Nanobody variants against an Actinidia pectinesterase inhibitor

The surface covered by this nanobody is helical and rich in aspartate and glutamate, with serines and methionines among the acids. It belongs to a pectinesterase inhibitor domain-containing protein from Actinidia. Every structure and binding effect described here was predicted by computation, and none was measured.

Target sequence: MTIRATSEHTKLAISMASKITTNSETASQLASIVGDCKDSYIDALDNLKEMMNALPSRDVGIMNSMLSAAIMDFSDCDDEFSGLNSPLLEFDAKLTKMTSNGLALIKLWSFIVVEVHIGC

Starting nanobody: QVKLQESGGGLVQPGESLTLSCAVSVRLKLVKANGWYRQAPGKQREMVASITKRGKTNYLDSVKGRFTVSRDNTKNTVKLQMNSLKPEDTAIYYCNALMMVETGLVDYWGQGTQVTVSS

A model of the two together, with the target as the first chain:
């Protein structure tokens, strides 16, 4: 699973959030919360872009920081719904899992690189 | 490791203003929330103001309307504007950063800055 796939799924979440906020049947409290989530998803896309820009230089510090910031954006959206039914819950869960898998792969990749250098 | 450095404390008279500043060693977009806490002698530390990454603020009731917390993402600083200061505001003020790390949420603290409002 790639960070590009995570970025594309985040765009789908933004599209869903936009549909909810522009629907005339949406209650004003829900539309406000979903609007905040949309902003968080846009920030997450920026964080994922910065992560991908760090790949050529193998800046593991930036890559970890940006993926953690994206997870934080998804968590922020879920936090807005505390006590309410979230129409974005499945999006947030999947995005968090995809991003966490990316963190795990970077950690494994860094460990393998260190082992090769030391083992040589 | 996130490092926080407070500045702007001092001695003032009642009714005067101070601006506390907190330099944060990481980009603020990486910080879930920032806070200002205070501890007067013999009392427990209490939250004075908080601000989330998205700009939502919360204040202790006794400072509402007098204190304003803000984040400057460009300068990586968090500020507390304190207006109409009262002797009861005398305390050590601590900057706080709430971070999401692999093991969960972790608080980071500065060393504190003394604010004294003379009676």
């Amino acid at each position: 699973m790639t960070i590009r796939a995570t970025s594309e799924h985040t765009k789908l979440a933004i599209s869903m959030a936009s549909k909810i906020t522009t629907n005339s049947e949406t209650a004003s409290q829900l539309a406000s919360i979903v609007g905040d989530c949309k902003d968080s998803y846009i920030d997450a896309l920026d964080n994922l872009k910065e992560m991908m820009n760090a790949l050529p230089s193998r800046d593991v510090g930036i890559m970890n920081s940006m993926l953690s910031a994206a997870i934080m954006d998804f968590s922020d959206c879920d936090d807005e719904f505390s006590g309410l039914n979230s129409p974005l819950l499945e999006f947030d869960a999947k995005l968090t899992k995809m991003t966490s898998n990316g963190l795990a792969l970077i950690k494994l990749w860094s460990f393998i690189v260190v082992e090769v250098h030391i083992g040589c | 490791q996130v490092k926080l450095q407070e500045s702007g404390g001092g001695l003032v008279q009642p009714g005067e203003s101070l601006t506390l500043s907190c330099a944060v060693s990481v980009r603020l977009k990486l910080v879930k929330a920032n806070g200002w806490y205070r501890q007067a002698p013999g009392k427990q530390r209490e939250m004075v103001a908080s601000i989330t990454k998205r700009g939502k603020t919360n204040y202790l009731d006794s400072v509402k309307g007098r204190f304003t917390v803000s984040r400057d993402n460009t300068k990586n600083t968090v500020k507390l504007q304190m207006n109409s200061l009262k002797p009861e505001d005398t305390a050590i003020y601590y900057c706080n950063a709430l971070m999401m790390v692999e093991t969960g949420l972790v608080d980071y603290w500065g060393q504190g800055t003394q604010v004294t409002v003379s009676s």

Residues are numbered sequentially along each chain, not by an antibody scheme. The starting binder faced the target's acids with Arg27, Lys29 and Lys32 from CDR1 and Lys53, Arg54 and Lys56 from CDR2, while its Leu30 and Met100 added nonpolar contact. Each mutant was made from, and compared with, the best design so far, called the incumbent. All swaps were in the binder.

1. The first mutant combined L30D, V31M and K32W in CDR1, and the predicted effect was negative. Leu30 had rested against the target's Ser65, and Val31 had grazed its Met72. Lys32 had lain along Met72 while forming salt bridges with Asp76 and Asp79. The mutant could not be placed reliably. Losing a positive charge and adding a negative one probably suited this acidic face poorly, though no single swap could be blamed.

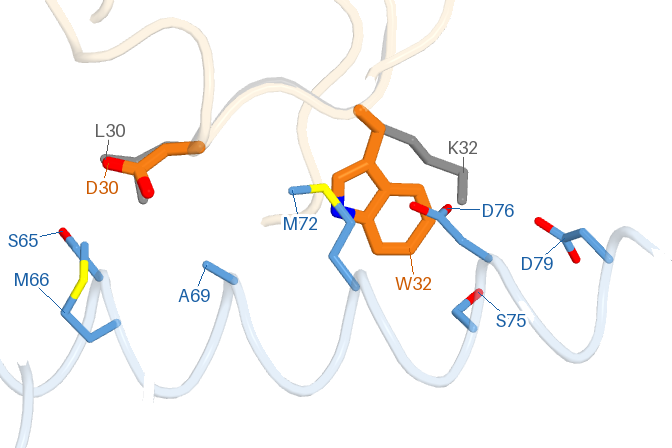
K32W and L30D on the earlier pose near target Ser65, Met72, Asp76 and Asp79, with old side chains gray, new ones orange and target residues blue. Each close-up shows one of several predicted models, with close polar atoms joined by dashes; the text follows the consensus of the predictions, so the two can differ.

2. M99R, in CDR3, had a negative predicted effect. Met99 had made no lasting contact with the target, yet with arginine there the model found no dependable binding mode. The contacts did not explain the loss.

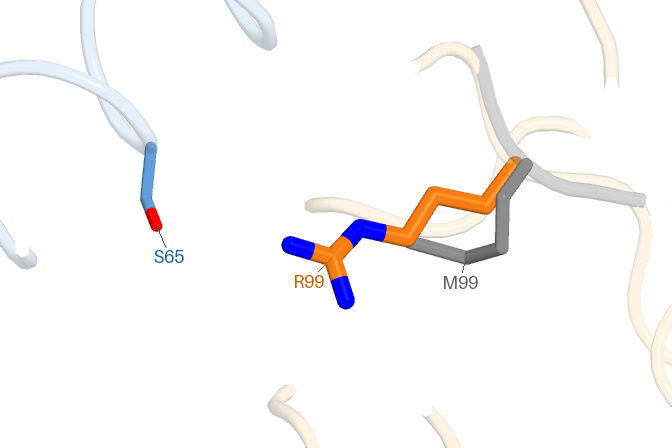
M99R laid onto the earlier pose, beside target Ser65.

3. For R54L, in CDR2, the predicted effect was positive. Arg54 had formed a salt bridge with the target's Asp39, whereas leucine settled against Glu80. An exposed ion pair can be worth little because water competes for both charges, so covering the carbon portion of the glutamate may have been the better trade. This mutant became the incumbent.

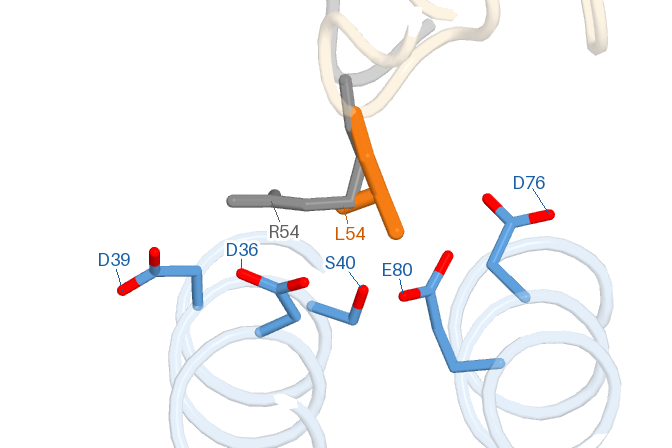
R54L among target Asp36, Asp39, Ser40, Asp76 and Glu80.

4. L30D on its own gave a strongly negative predicted effect. Leucine had leaned on the target's Ser65, and with aspartate no trustworthy complex emerged. A short, charged side chain presumably could not replace that nonpolar contact, and it brought negative charge toward an acidic surface.

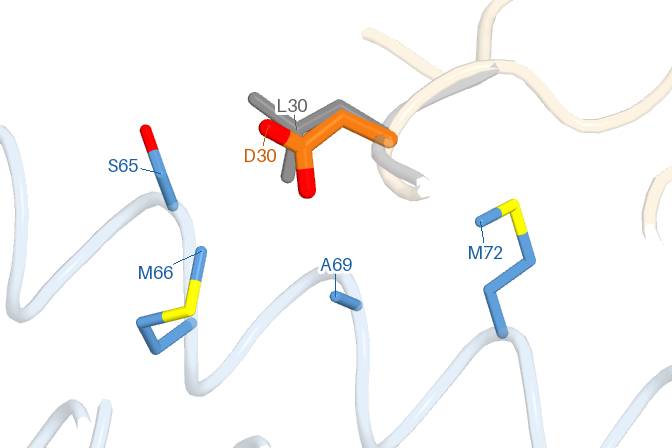
L30D laid onto the earlier pose, near target Ser65, Met66, Ala69 and Met72.

5. Four CDR3 swaps, V101Q, E102D, T103V and G104K, together had a large positive predicted effect. Of the old residues only Glu102 had held a steady contact, a salt bridge with the target's Lys107. Asp102 instead made a backbone hydrogen bond with Ser68, hydrogen-bonded to Ser100 and lay against Leu103. Gln101 brushed Ser68, Val103 brushed Ile71 and Thr96, and Lys104 stayed free. Elsewhere, the binder's Leu30 moved from Ser65 to Met66 and its Met100 reached Ser75. The loop appeared to sit more closely, although the credit could not be divided. All four swaps were carried forward.

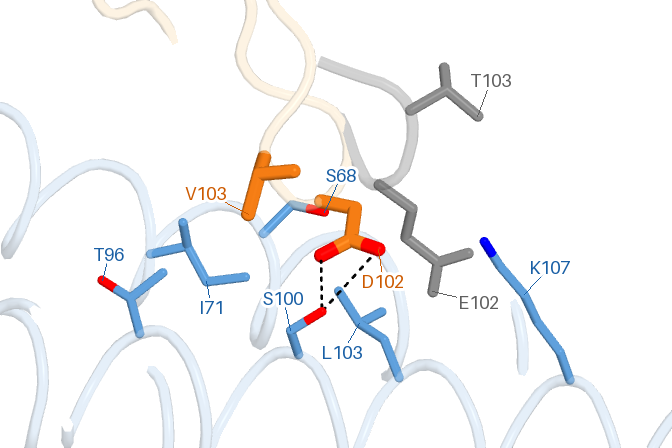
E102D and T103V, with the old binder laid onto the new pose, near target Ser68, Ile71, Ser100, Leu103 and Lys107.

6. M99R was tried in the remodelled loop, where its predicted effect was strongly negative. Met99 still had no steady partner on the target, and the mutant's placement was again uncertain. No lost contact at this position accounted for the result.

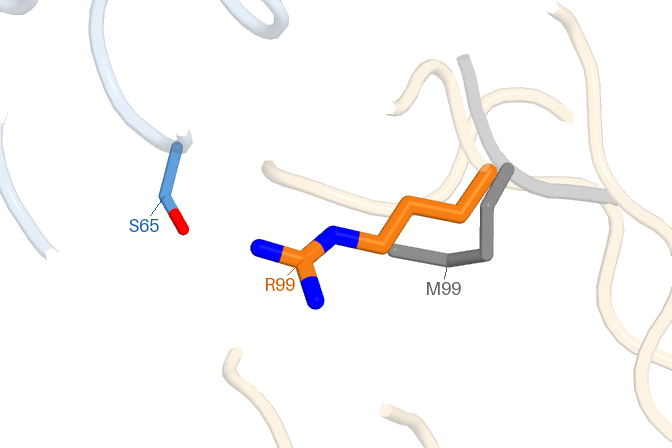
M99R near target Ser65, laid onto the incumbent's pose.

7. The predicted effect of L30D, K32R, K53R and V103I was strongly negative, with no reliable pose. In the incumbent, Leu30 met the target's Met66 and Val103 lightly touched Ile71 and Thr96. Both lysines flanked Met72, with Lys32 bonding to Ser75, Asp76 and Asp79, and Lys53 to Asp43 and Asp73. L30D had already been harmful alone, so the charge-preserving arginines could not be judged.

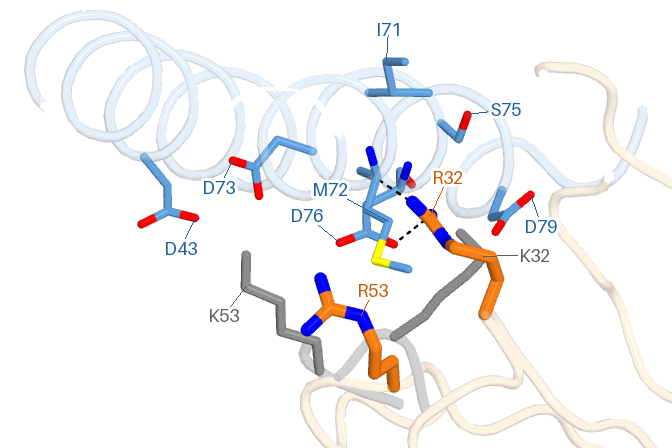
K32R and K53R near target Asp43, Met72, Asp73, Asp76 and Asp79.

8. With R27K, V31F, K32N and D102P, the predicted effect was again heavily negative, and the complex could not be modelled with confidence. Arg27 had paired with the target's Glu50, and Val31 had skimmed Met72. Asparagine lacks the charge and reach that Lys32 used at Asp76 and Asp79, while proline lacks the hydrogen-bonding groups of Asp102, which had engaged Ser68 and Ser100. Any of the swaps may have contributed.

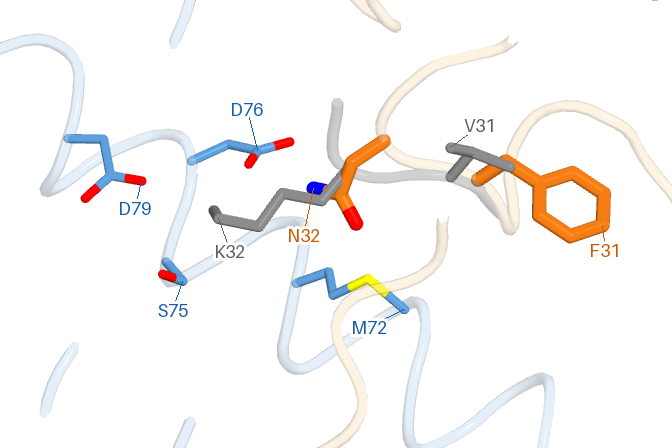
K32N and V31F beside target Met72, Ser75, Asp76 and Asp79.

9. L105P, in CDR3, produced a negative predicted effect. Neither residue held a contact with the target, but the binder's Met100 lost Ser75 and its Asp102 lost the backbone hydrogen bond with Ser68. New contacts from Lys29 to Glu50 and from Leu30 to Ser65 did not compensate. Proline restricts the backbone and may have shifted the loop in this sequence context.

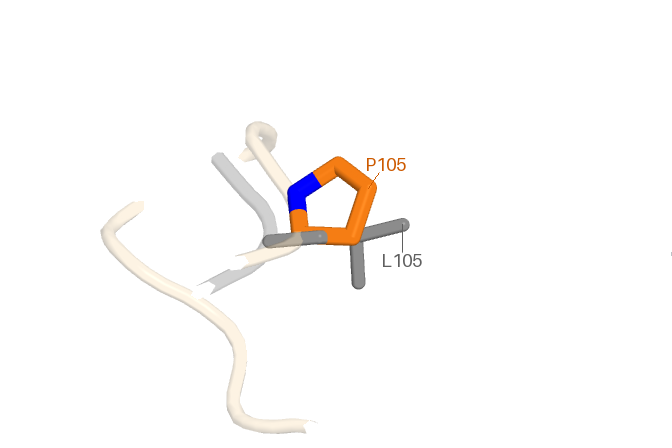
L105P, with no target residue close enough to be drawn.

10. A mutant carrying R27G, K29D, K32R and L54V had a strongly negative predicted effect and no credible pose. Glycine removed the side chain that paired with the target's Glu50, and aspartate reversed the charge of Lys29, which had bonded to Asp43 and Asn47. The contacts of Lys32 around Met72 and of Leu54 with Glu80 were also at stake. Poorer charge complementarity was a plausible cause, but was not isolated.

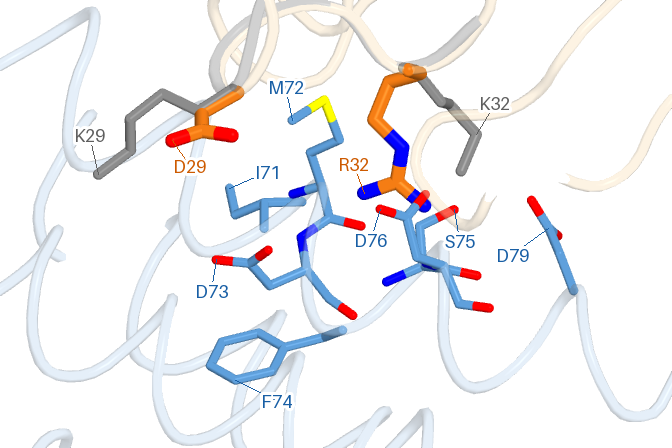
K32R and K29D laid onto the earlier pose, with target Met72, Asp73, Asp76 and Asp79 among the residues drawn.

11. When M99R, L105P and V106I were combined, the predicted effect was positive. None of the three old residues had held a target contact. Arg99 now hydrogen-bonded to the target's Ser65, Pro105 and Ile106 stayed clear, and the binder's Met100 lost Ser75. M99R and L105P had each been unfavorable alone, so the gain seemed to depend on context, perhaps a loop shape that positioned the arginine. V106I was never tested separately. The triple mutant became the incumbent.

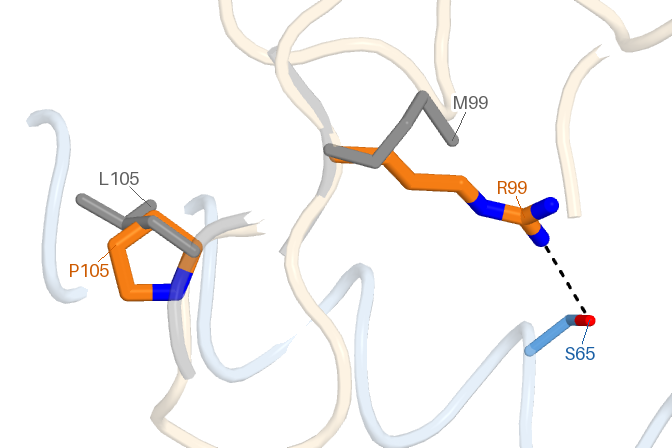
M99R and L105P, shown with target Ser65.

12. The conservative swap L54I had a large negative predicted effect. Leucine had fitted against the target's Glu80, which isoleucine only grazed. The binder's Asp102 also lost its backbone hydrogen bond with Ser68, while Leu30 picked up Ser65. Isoleucine branches closer to the backbone, which suggested that shape mattered here beyond hydrophobicity.

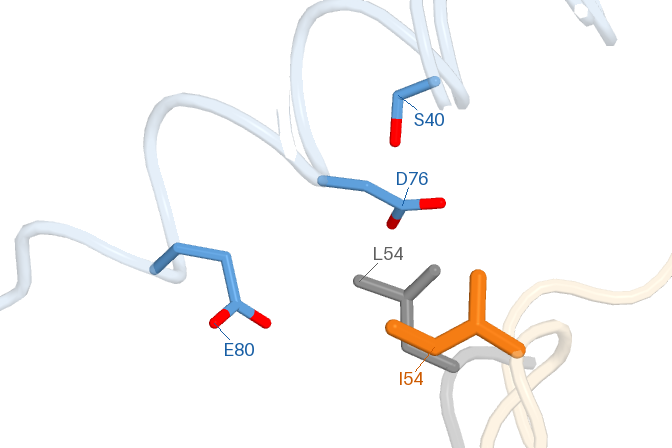
L54I near target Ser40, Asp76 and Glu80.

13. For K53M the predicted effect was strongly negative. Lys53 had bridged the target's Asp43 and Asp73 while lying against Met72, and the mutant could not be positioned with confidence. Methionine offers a similar flexible chain without the charge, so the two salt bridges were probably what mattered.

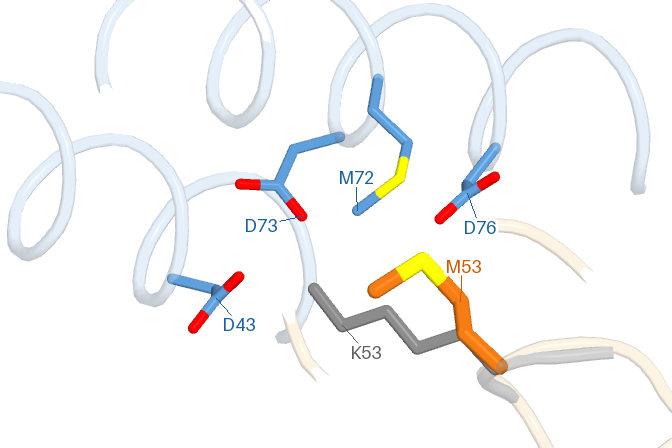
K53M laid onto the earlier pose, among target Asp43, Met72, Asp73 and Asp76.

14. R27Q likewise brought a large negative predicted effect. The salt bridge with the target's Glu50 disappeared, and glutamine found no replacement. The binder's Lys29 traded Asn47 for Met66, Leu30 slid from Met66 to Ser65, Lys56 gained a salt bridge with Asp36, and Asp102 lost its backbone bond with Ser68. Such scattered changes suggested that Arg27 helped hold the whole binder in register.

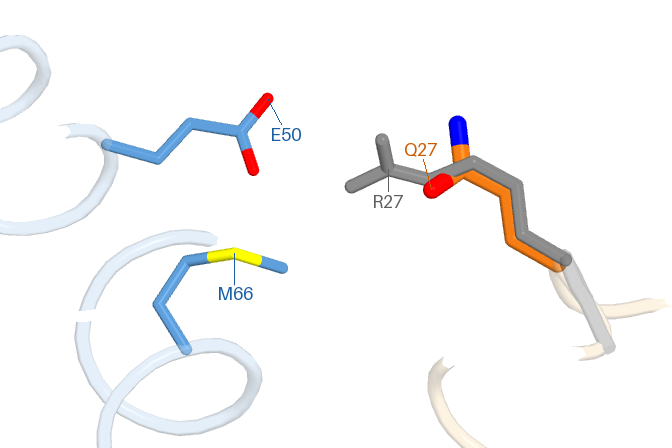
R27Q beside target Glu50 and Met66.

15. L30P, K32L, K53R and D102S together gave a strongly negative predicted effect, leaving the pose undetermined. All four positions had engaged the target: Leu30 at Met66, Lys32 at Asp76 and Asp79, Lys53 at Asp43 and Asp73, and Asp102 at Ser68, Ser100 and Leu103. Leucine could not preserve the salt bridges of Lys32, but that was only one possible cause.

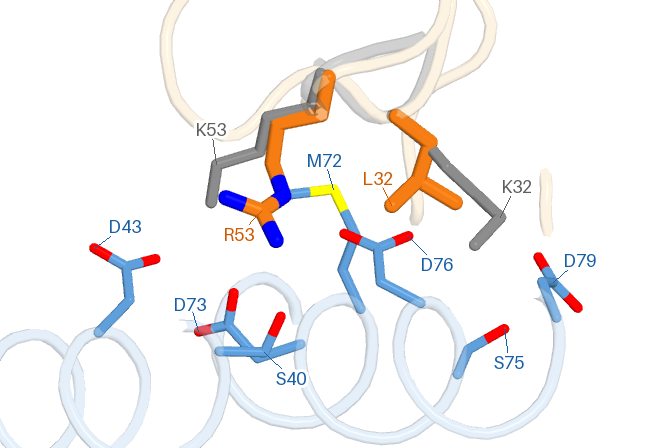
K53R and K32L laid onto the earlier pose, near target Asp43, Met72, Asp73, Asp76 and Asp79.

16. The predicted effect of L54R, R99M, V103I and P105L was negative. Arg54 gave up leucine's contact with the target's Glu80 for salt bridges with Asp36 and Asp39 and further contacts with Asp36. Met99 lost the hydrogen bond to Ser65, Ile103 only brushed Ile71 and Thr96 where valine had sat firmly against Ile71, and Leu105 remained free. The binder's Met100 gained Ile71 and Ser75. The result agreed with the earlier preference for Leu54 without isolating it, and the incumbent stood.

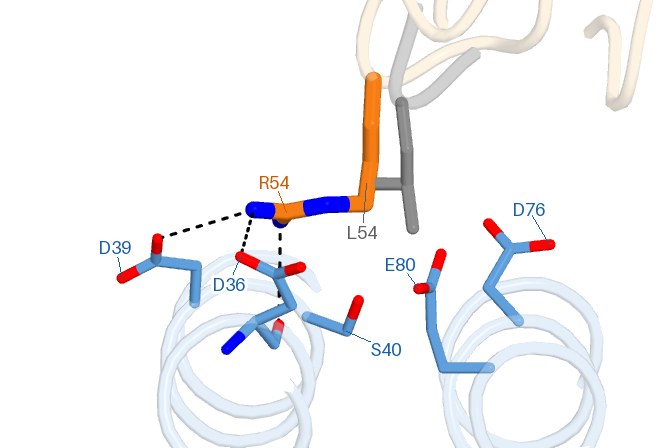
L54R with target Asp36, Asp39, Ser40, Asp76 and Glu80.

The best design was mutant 11, carrying R54L, M99R, V101Q, E102D, T103V, G104K, L105P and V106I. Its interface was modelled with confidence, and its predicted effect relative to the start was strongly positive.

Final nanobody: QVKLQESGGGLVQPGESLTLSCAVSVRLKLVKANGWYRQAPGKQREMVASITKLGKTNYLDSVKGRFTVSRDNTKNTVKLQMNSLKPEDTAIYYCNALRMQDVKPIDYWGQGTQVTVSS

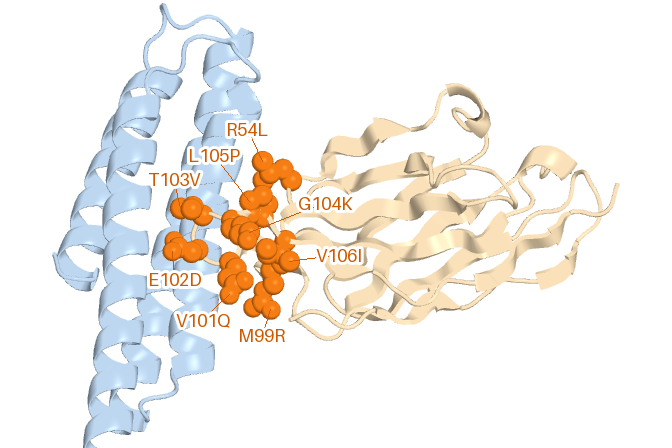
The whole final complex, with the target pale blue, the binder pale orange and side chains that differ from the start as orange spheres.

Against this target, the predictions favored long, positive binder side chains at specific acids: Arg27 for Glu50, Lys53 for Asp43 and Asp73, and Lys32 for Asp76 and Asp79, although Lys32 was only ever changed alongside other residues. Both lysines also lay against the target's Met72, and Lys29 bonded to Asn47. Nonpolar contact came from Leu30 at Met66, Met100 at Met72, Val103 at Ile71 and Leu54 at Glu80, where leucine was preferred to both arginine and isoleucine. In CDR3, the predictions favored a loop that set Asp102 against the target's Ser68, Ser100 and Leu103, and they favored Arg99 at Ser65 only in the company of Pro105 and Ile106. They argued against an acid at binder position 30, against removing the charge at 27 or 53, and against assuming that a residue with no target contact was free to change.